# Shaping a minibinder for a GYD family protein

The target is a bacterial GYD family protein, or possibly one domain of it: MPTFIMLTRVETNGAQSPKSLEELEHKVMEQIQAQCPQVKWLQNYAVLGPYDYLDVFNAPDNEVAAKVSTLIRTYGHAHAEVWPATEWARYKEMIHDMSDVKTAQ

The starting design is a 79-residue minibinder: SDYDLPGFKFLGRMTLTAKDKNGNPVDYVVDLYKDKDDDAYAKFRSEDGDALLAQVPDEYRAQFEDQIKKYGDLNPDDD

The predicted pose of the binder on its target:
Amino acid sequence: MPTFIMLTRVETNGAQSPKSLEELEHKVMEQIQAQCPQVKWLQNYAVLGPYDYLDVFNAPDNEVAAKVSTLIRTYGHAHAEVWPATEWARYKEMIHDMSDVKTAQ
Amino acid sequence: SDYDLPGFKFLGRMTLTAKDKNGNPVDYVVDLYKDKDDDAYAKFRSEDGDALLAQVPDEYRAQFEDQIKKYGDLNPDDD
């Protein structure tokens, strides 16, 4: 199942307190579980820097992954960027196999 | 060898101070690259996890490069 990286920045006018931020997060997760039941969360981090959260998840396709970001924007008052990703170890294996086997592109 | 991504040019690195689901501090490293067609790629790596490679969407590339400049180190050979 494809892997995605999501970078989220909470909008300043979305949550007015730590409690209301927690309530938004719960609501967003409830909506994702209900509307995107095939999503599997692999890594979840709160980050310091240009983003507030970094998340890694599996989803069946780009449509479901885009729906996750839409639900975050709609219910979480946050901007989420979702990037398709490949495991680095798997990518390195693909590169090695491609250079050994000169098949049609 | 020098950042280990064949066919790509390393553009810079950003290290994020992160906390996992249990609140434990973790360093998360993001390396930015470009390929021969000028497409941007980011390698995301935590201390404990497998690294992930993702293509940076064109609409976010300039902002992401600026963030690496502000919060990380750019490759000095990248003009």
């Amino acid at each position: 199942m494809p892997t995605f990286i999501m970078l989220t920045r909470v909008e300043t006018n979305g949550a007015q307190s730590p409690k209301s931020l927690e309530e938004l997060e719960h609501k967003v997760m409830e909506q994702i579980q209900a509307q995107c039941p095939q999503v599997k969360w692999l890594q979840n981090y709160a980050v310091l820097g240009p983003y507030d959260y970094l998340d890694v998840f599996n989803a069946p396709d780009n449509e479901v992954a885009a729906k996750v970001s839409t639900l975050i924007r709609t219910y979480g008052h946050a901007h989420a960027e979702v990037w398709p990703a490949t495991e680095w170890a798997r990518y390195k294996e693909m590169i090695h196999d491609m250079s050994d086997v000169k098949t049609a592109q | 060898s020098d950042y280990d991504l064949p066919g790509f040019k390393f553009l810079g690195r950003m290290t994020l101070t992160a906390k996992d689901k249990n609140g434990n501090p973790v360093d998360y490293v993001v390396d930015l690259y470009k390929d021969k067609d000028d497409d941007a790629y980011a390698k995301f790596r935590s201390e404990d996890g497998d690294a992930l490679l993702a293509q940076v969407p064109d609409e976010y590339r300039a902002q992401f490069e600026d963030q690496i400049k502000k919060y990380g180190d750019l490759n000095p050979d990248d003009d």

The site spans a sheet of target strands bearing the hydrophobic residues Ile5, Leu7, Leu54 and Trp83. On one side, the binder's first strand pairs with the target backbone at Ala46 and Leu48, near the loop holding Pro50 and Tyr51. On the other, its fourth strand pairs with target Thr86, near the helix carrying Trp88 and Tyr91.

All structures and binding outcomes here are computed, and none has been measured. Each round mutates the best design so far.

## The central sheet and its flanks

Round 1 changes binder Phe8 to Met, Ala42 to Met and Leu53 to Phe. Predicted affinity falls. Originally, Phe8 rests against target Tyr91, Leu53 against Trp88 and Tyr91, and Ala42 grazes Trp83. The variant cannot be placed reliably on the target, so the loss cannot be traced to any one mutation.

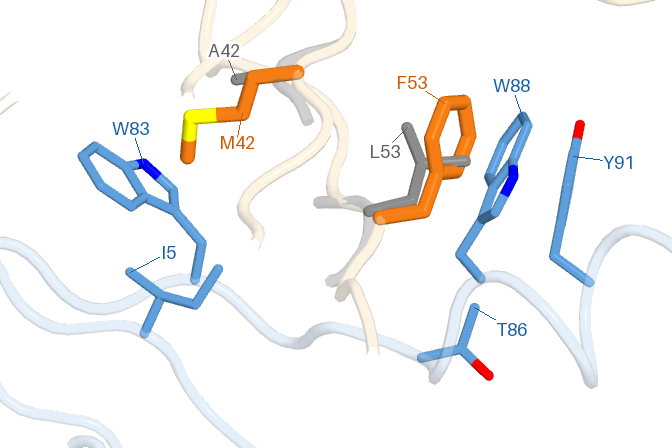
Leu53 to Phe and Ala42 to Met, with old side chains gray, new ones orange, and target residues including Trp83, Trp88 and Tyr91 blue. In every panel, a dashed line is a polar contact in that particular model; the description keeps to bonds found in a majority of the models.

Round 2 changes binder Phe44 to Glu. Our calculations indicate that this strongly disfavors complex formation. The phenyl ring, on the third strand, sits among target Ile5, Leu7, Leu54 and Trp83. No dependable pose emerges with Glu, probably because burying a charge among these nonpolar side chains costs it water and offers nothing in return.

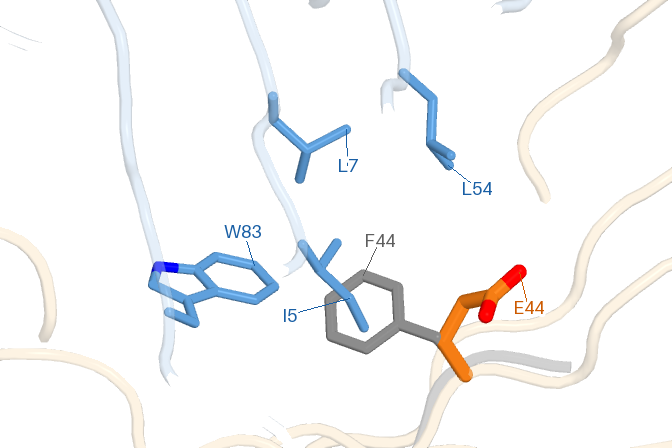
Phe44 to Glu among target Ile5, Leu7, Leu54 and Trp83.

Round 3 combines binder Thr17 to Phe, Phe44 to Tyr and Val56 to Ile. Together they make predicted binding weaker. Thr17 originally lies against target Leu48, and Val56 against Trp83, but the new arrangement is uncertain. Tyrosine's hydroxyl may suit the hydrophobic patch poorly, though either companion could also be responsible.

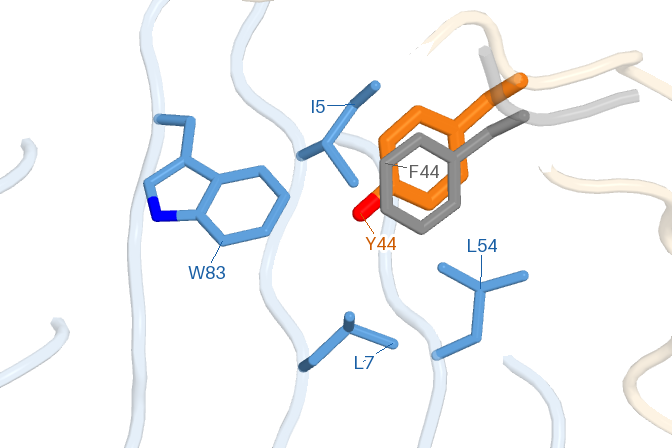
Phe44 to Tyr among target Ile5, Leu7, Leu54 and Trp83.

Round 4 changes binder Leu16 to Gly. With this mutation, modelled binding appears diminished. Leu16 only brushes target Leu48, Pro50 and Leu54, and the variant has no trustworthy pose, so contacts explain little. Flexible glycine may loosen the binder's first strand.

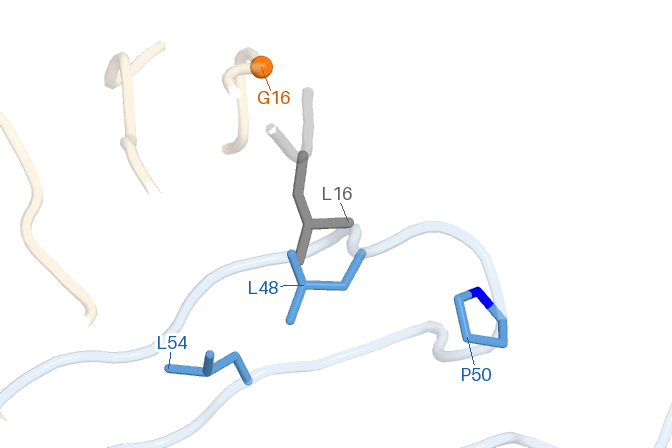
Leu16 to Gly near target Leu48, Pro50 and Leu54.

## Around target Tyr45 and the Pro50 loop

Round 5 changes binder Ala18 to Val and Lys19 to Tyr. Computed binding is essentially unaltered, and neither is kept. Val18 covers target Tyr45 and Val47 as alanine does, while Tyr19 retains the backbone hydrogen bond to Ala46 and reaches Leu48. Packing lost at binder Thr17, Val26 and Phe44 may offset that gain.

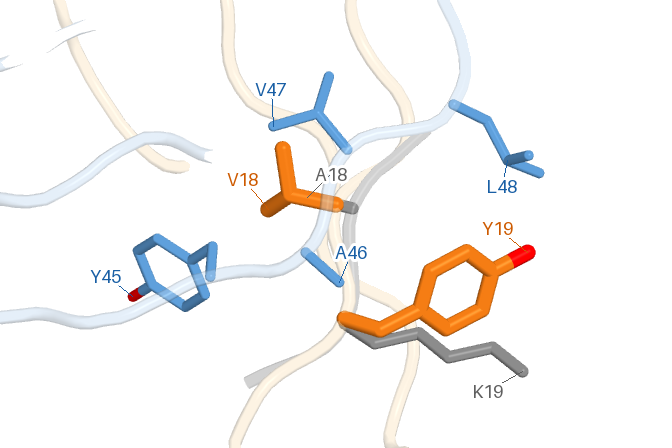
Lys19 to Tyr and Ala18 to Val along target Tyr45 through Leu48.

Round 6 changes binder Lys43 to Leu, Pro57 to Ile and Gln67 to Trp. Expected affinity drops. Leu43 largely lets go of target Trp88, and Ile57 leaves Trp83. Trp67 still lies against target Pro50 and Tyr51 but lacks glutamine's hydrogen bond to Tyr51. Binder Phe44 also loses some central packing, so the cost may be spread widely.

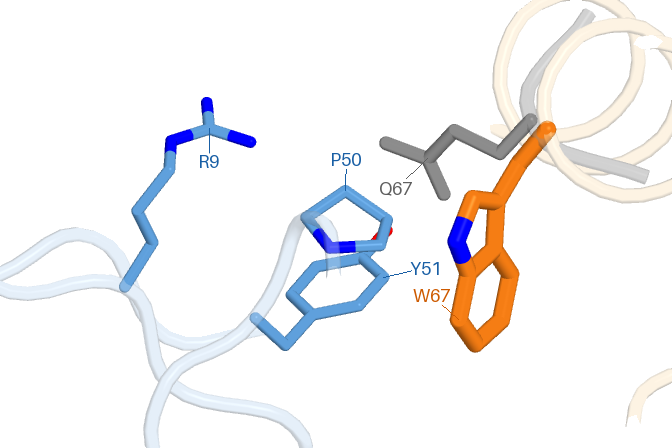
Gln67 to Trp beside target Arg9, Pro50 and Tyr51.

Round 7 changes binder Tyr28 to Phe, Ala51 to Lys and Val56 to Gln. The calculations find complex formation far less favorable, with no reliable pose. Beforehand, Tyr28 touches target Tyr45 and Leu54, Ala51 bonds to the backbone of Trp88, and Val56 meets Trp83. Longer polar side chains may sit badly against those tryptophans.

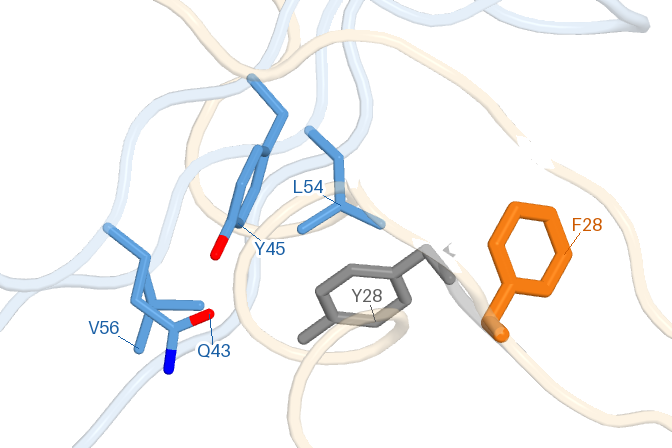
Tyr28 to Phe, overlaid on the earlier pose, with target Gln43, Tyr45, Leu54 and Val56.

Round 8 repeats binder Tyr28 to Phe, now with Lys19 to Val and Gln67 to Met. Predicted binding is about the same, so the starting design stays. Phe28 preserves the packing on target Tyr45 and Leu54, which points suspicion at its companions in round 7. Val19 keeps its backbone bond, and Met67 gives up the hydrogen bond to target Tyr51, suggesting that bond is dispensable.

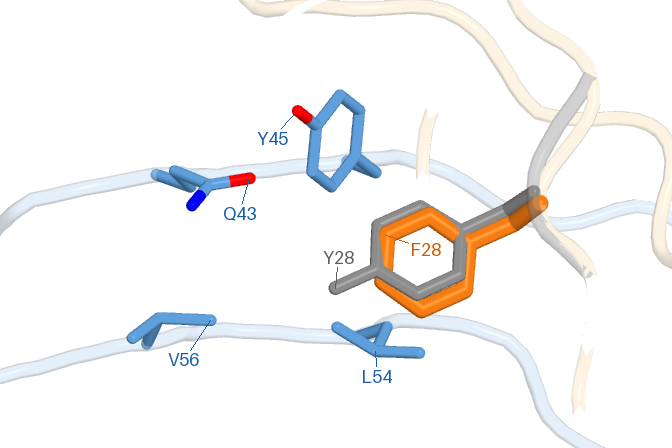
Tyr28 to Phe beside target Gln43, Tyr45, Leu54 and Val56.

## From target Trp83 to Tyr91

Round 9 changes binder Gln55 to Tyr. In its presence, modelled binding appears enhanced, and it joins the best design so far. Glutamine only skims target Trp83 and Pro84, whereas Tyr55 rests on Pro84 and forms a backbone hydrogen bond with it. Aromatic rings pack well against proline, which may help seat the fourth strand, even though binder Phe44 loses touch with target Leu7.

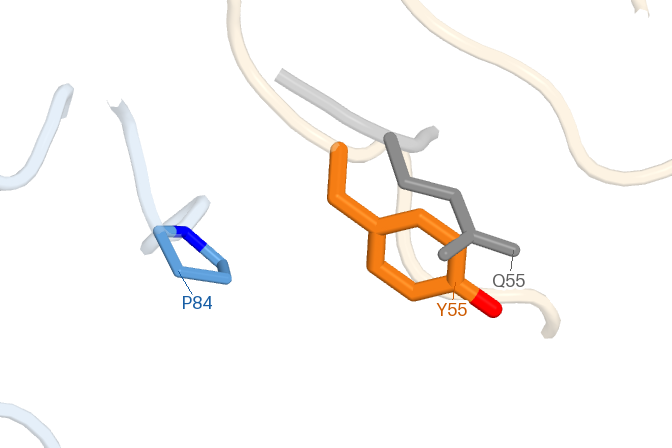
Gln55 to Tyr beside target Pro84.

Round 10 changes binder Thr17 to Pro, Tyr28 to Trp and Leu53 to Phe. Computed binding is much tighter, and all three carry forward. Pro17 keeps the backbone bond to target Leu48. Trp28 trades a hydrogen bond to target Gln43 for packing against it, while Phe53 holds leucine's partners, Thr86, Trp88 and Tyr91. Binder Phe44 also regains target Leu7. Larger rings may fill the interface better, but no mutation earns the credit alone, and Phe53 also appears in the losing round 1.

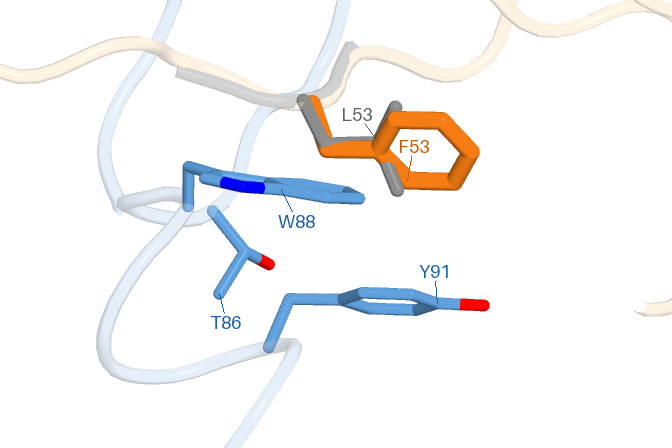
Leu53 to Phe beside target Thr86, Trp88 and Tyr91.

Round 11 changes binder Lys43 to Arg, Phe53 to Val and Gln63 to Asp. Predicted affinity declines. Arg43 and Val53 keep the same partners, though valine offers less surface. On the binder's helix, Asp63 gains a salt bridge to target Arg9 but replaces a hydrogen bond to Glu81 with a nearby like charge. Binder Asp50 also approaches target Glu87, so repulsion may contribute.

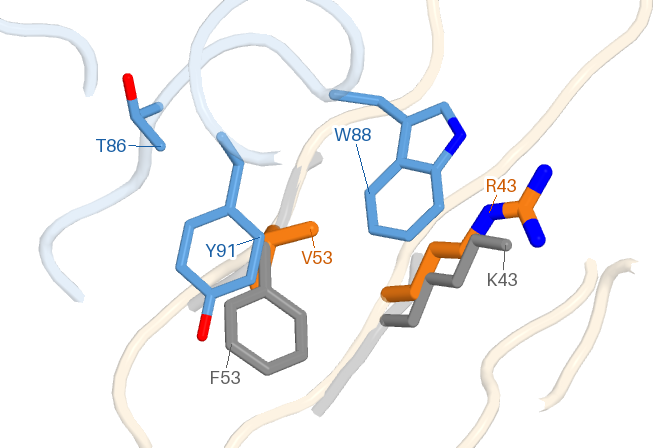
Phe53 to Val and Lys43 to Arg near target Thr86, Trp88 and Tyr91.

Round 12 changes binder Lys43 to Leu, Phe64 to Ala and Asp73 to Thr. Our calculations indicate that the set disfavors binding. Leu43 still meets target Trp88, and position 73 has no lasting contact either way. Ala64 is the likeliest cause, since its methyl group cannot span target Tyr51 and Trp83 as the ring does.

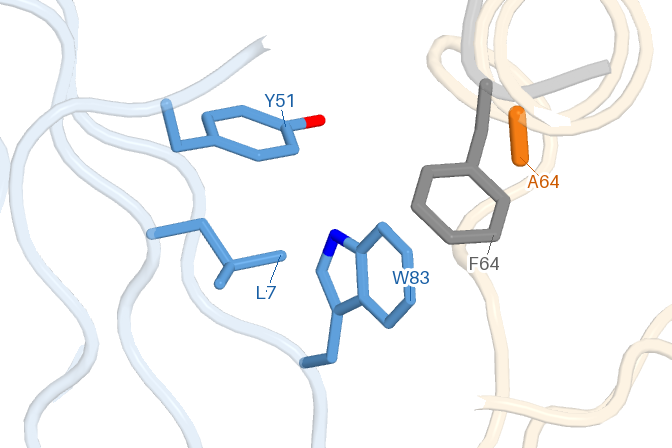
Phe64 to Ala near target Leu7, Tyr51 and Trp83.

Round 13 changes binder Lys43 to Trp, Phe44 to Lys and Ala54 to Ser. These make predicted binding far weaker and leave the pose unresolved. As in round 2, a charge replaces the central ring, a plausible cause. Bulk beside target Trp88, or a hydroxyl where Ala54 meets target Trp83 and Ala85, could add to it.

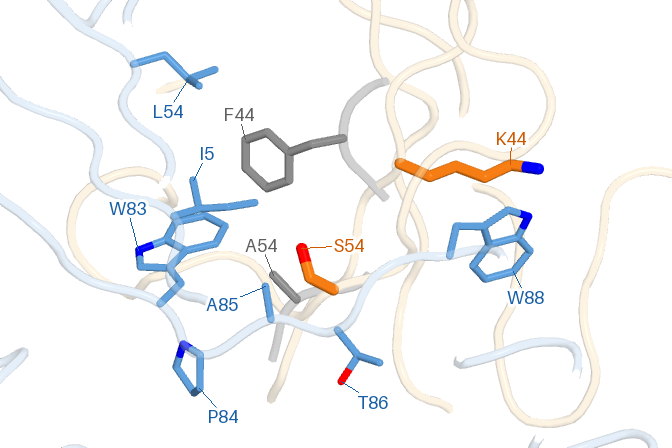
Phe44 to Lys and Ala54 to Ser, overlaid on the earlier pose, with target residues including Ile5, Leu54, Trp83 and Ala85.

## The binder's helix, loops and central strands

Round 14 changes binder Asp48 to Asn and Gln67 to His. With both present, modelled binding appears stronger, and both enter the best design so far. Gln67 at this stage touches only target Pro50, while histidine's flat ring also reaches Tyr51. That offers a likely explanation, although removing the charge at position 48 could matter without a steady contact.

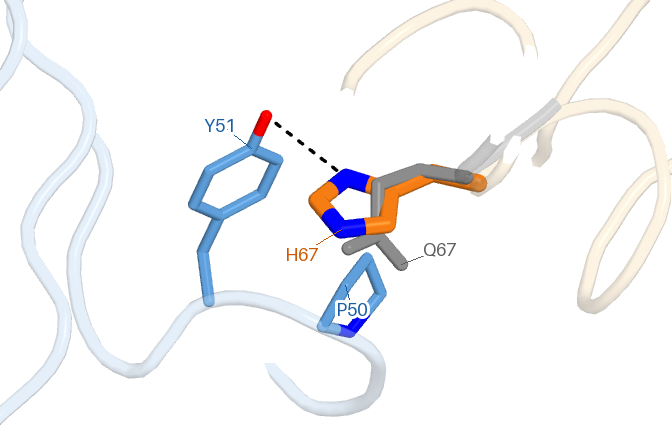
Gln67 to His beside target Pro50 and Tyr51.

Round 15 changes binder Lys19 to Asp, Tyr55 to Trp and Pro57 to Phe. Computed binding is much weaker. Aspartate, a poor strand former, loses the backbone bond to target Ala46 that Lys, Tyr and Val all support. Trp55 keeps its backbone bond but no longer rests on target Pro84, and Phe57 contacts that proline instead of Trp83. Both strand pairings seem disturbed.

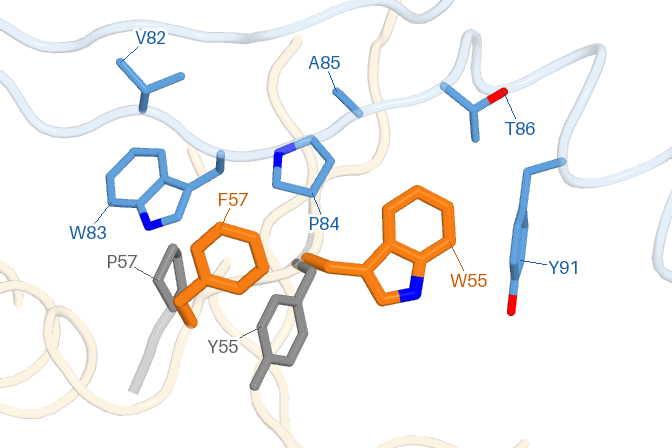
Tyr55 to Trp and Pro57 to Phe near target Trp83, Pro84 and Ala85.

Round 16 changes binder Leu5 to Ile, Lys43 to Leu and Tyr71 to His. Expected affinity is roughly unaltered, and none is retained. Ile5 and Leu43 both stay against target Trp88, while His71 keeps Pro50 but loses Gly49. These positions appear to tolerate changes that preserve most of their packing.

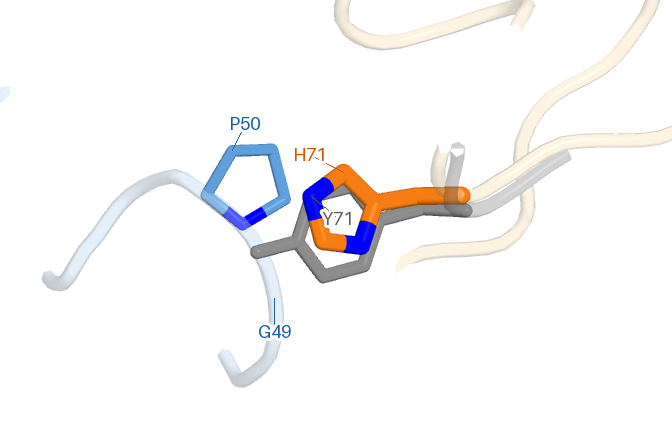
Tyr71 to His beside target Gly49 and Pro50.

Round 17 changes binder Ala18 to Gly, Phe64 to Tyr and Tyr71 to Phe. By our calculations, this heavily disfavors the complex. Gly18 gives up alanine's packing on target Tyr45 and Val47. Tyr64 keeps target Trp83 but loses Tyr51, and Phe71 comes away from Gly49 and Pro50. As in round 4, glycine may also slacken the first strand.

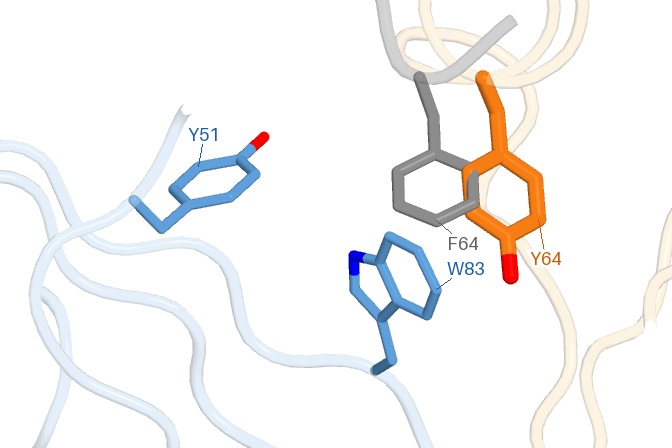
Phe64 to Tyr near target Tyr51 and Trp83.

Round 18 changes binder Phe8 to Val and Phe44 to Leu. The pair makes predicted binding weaker. Val8 loses only a glancing contact with target Tyr91. Leu44 retains target Ile5 but misses Leu7, Leu54 and Trp83, suggesting that this position needs reach as well as hydrophobicity.

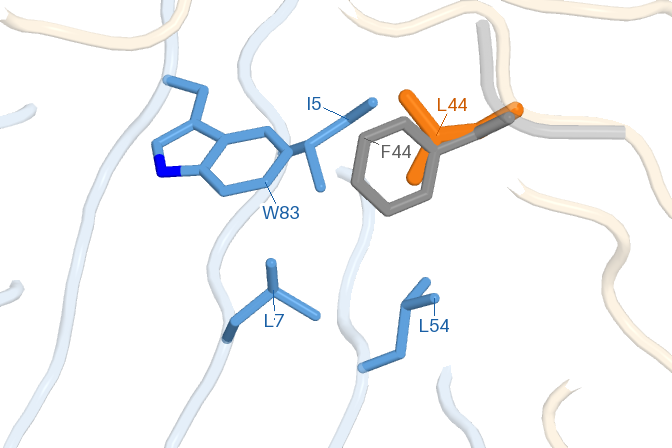
Phe44 to Leu among target Ile5, Leu7, Leu54 and Trp83.

## What this target wants

The best design overall comes from round 14 and is predicted to bind far better than the start. It carries Thr17 to Pro, Tyr28 to Trp, Asp48 to Asn, Leu53 to Phe, Gln55 to Tyr and Gln67 to His.

Its sequence is: SDYDLPGFKFLGRMTLPAKDKNGNPVDWVVDLYKDKDDDAYAKFRSENGDALFAYVPDEYRAQFEDHIKKYGDLNPDDD

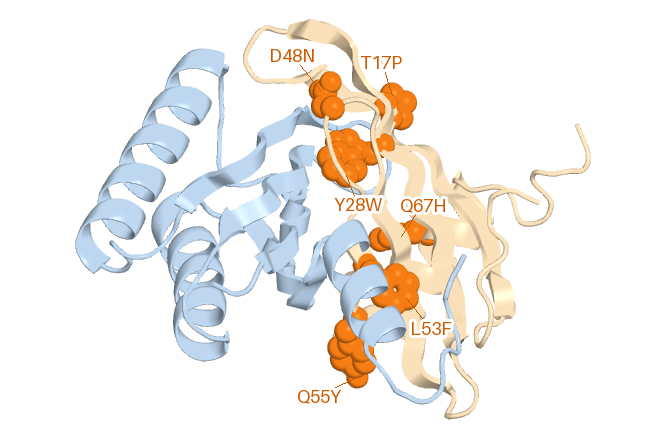
The final complex, with the target pale blue, the binder pale orange and side chains that differ from the start as orange spheres.

The predictions favor a hydrophobic center held between paired strands. Binder Phe44 covers the target's central patch, and Phe64 bridges target Tyr51 and Trp83. Backbone hydrogen bonds from binder positions 17 and 19 secure one edge, and those from 51, 53 and 55 secure the other.

Around that center, they favor rings on the binder: Tyr55 against target Pro84, Trp28 against Tyr45, Phe53 against Trp88 and Tyr91, and His67 against Pro50 and Tyr51. Only Tyr55 shows its benefit in isolation.

They argue against charge at binder position 44 and glycine in the first strand. More tentatively, since the evidence comes from combined mutations, they discourage shrinking Phe44 or Phe64, adding a hydroxyl to either, and placing aspartate at position 19 or beside target Glu81.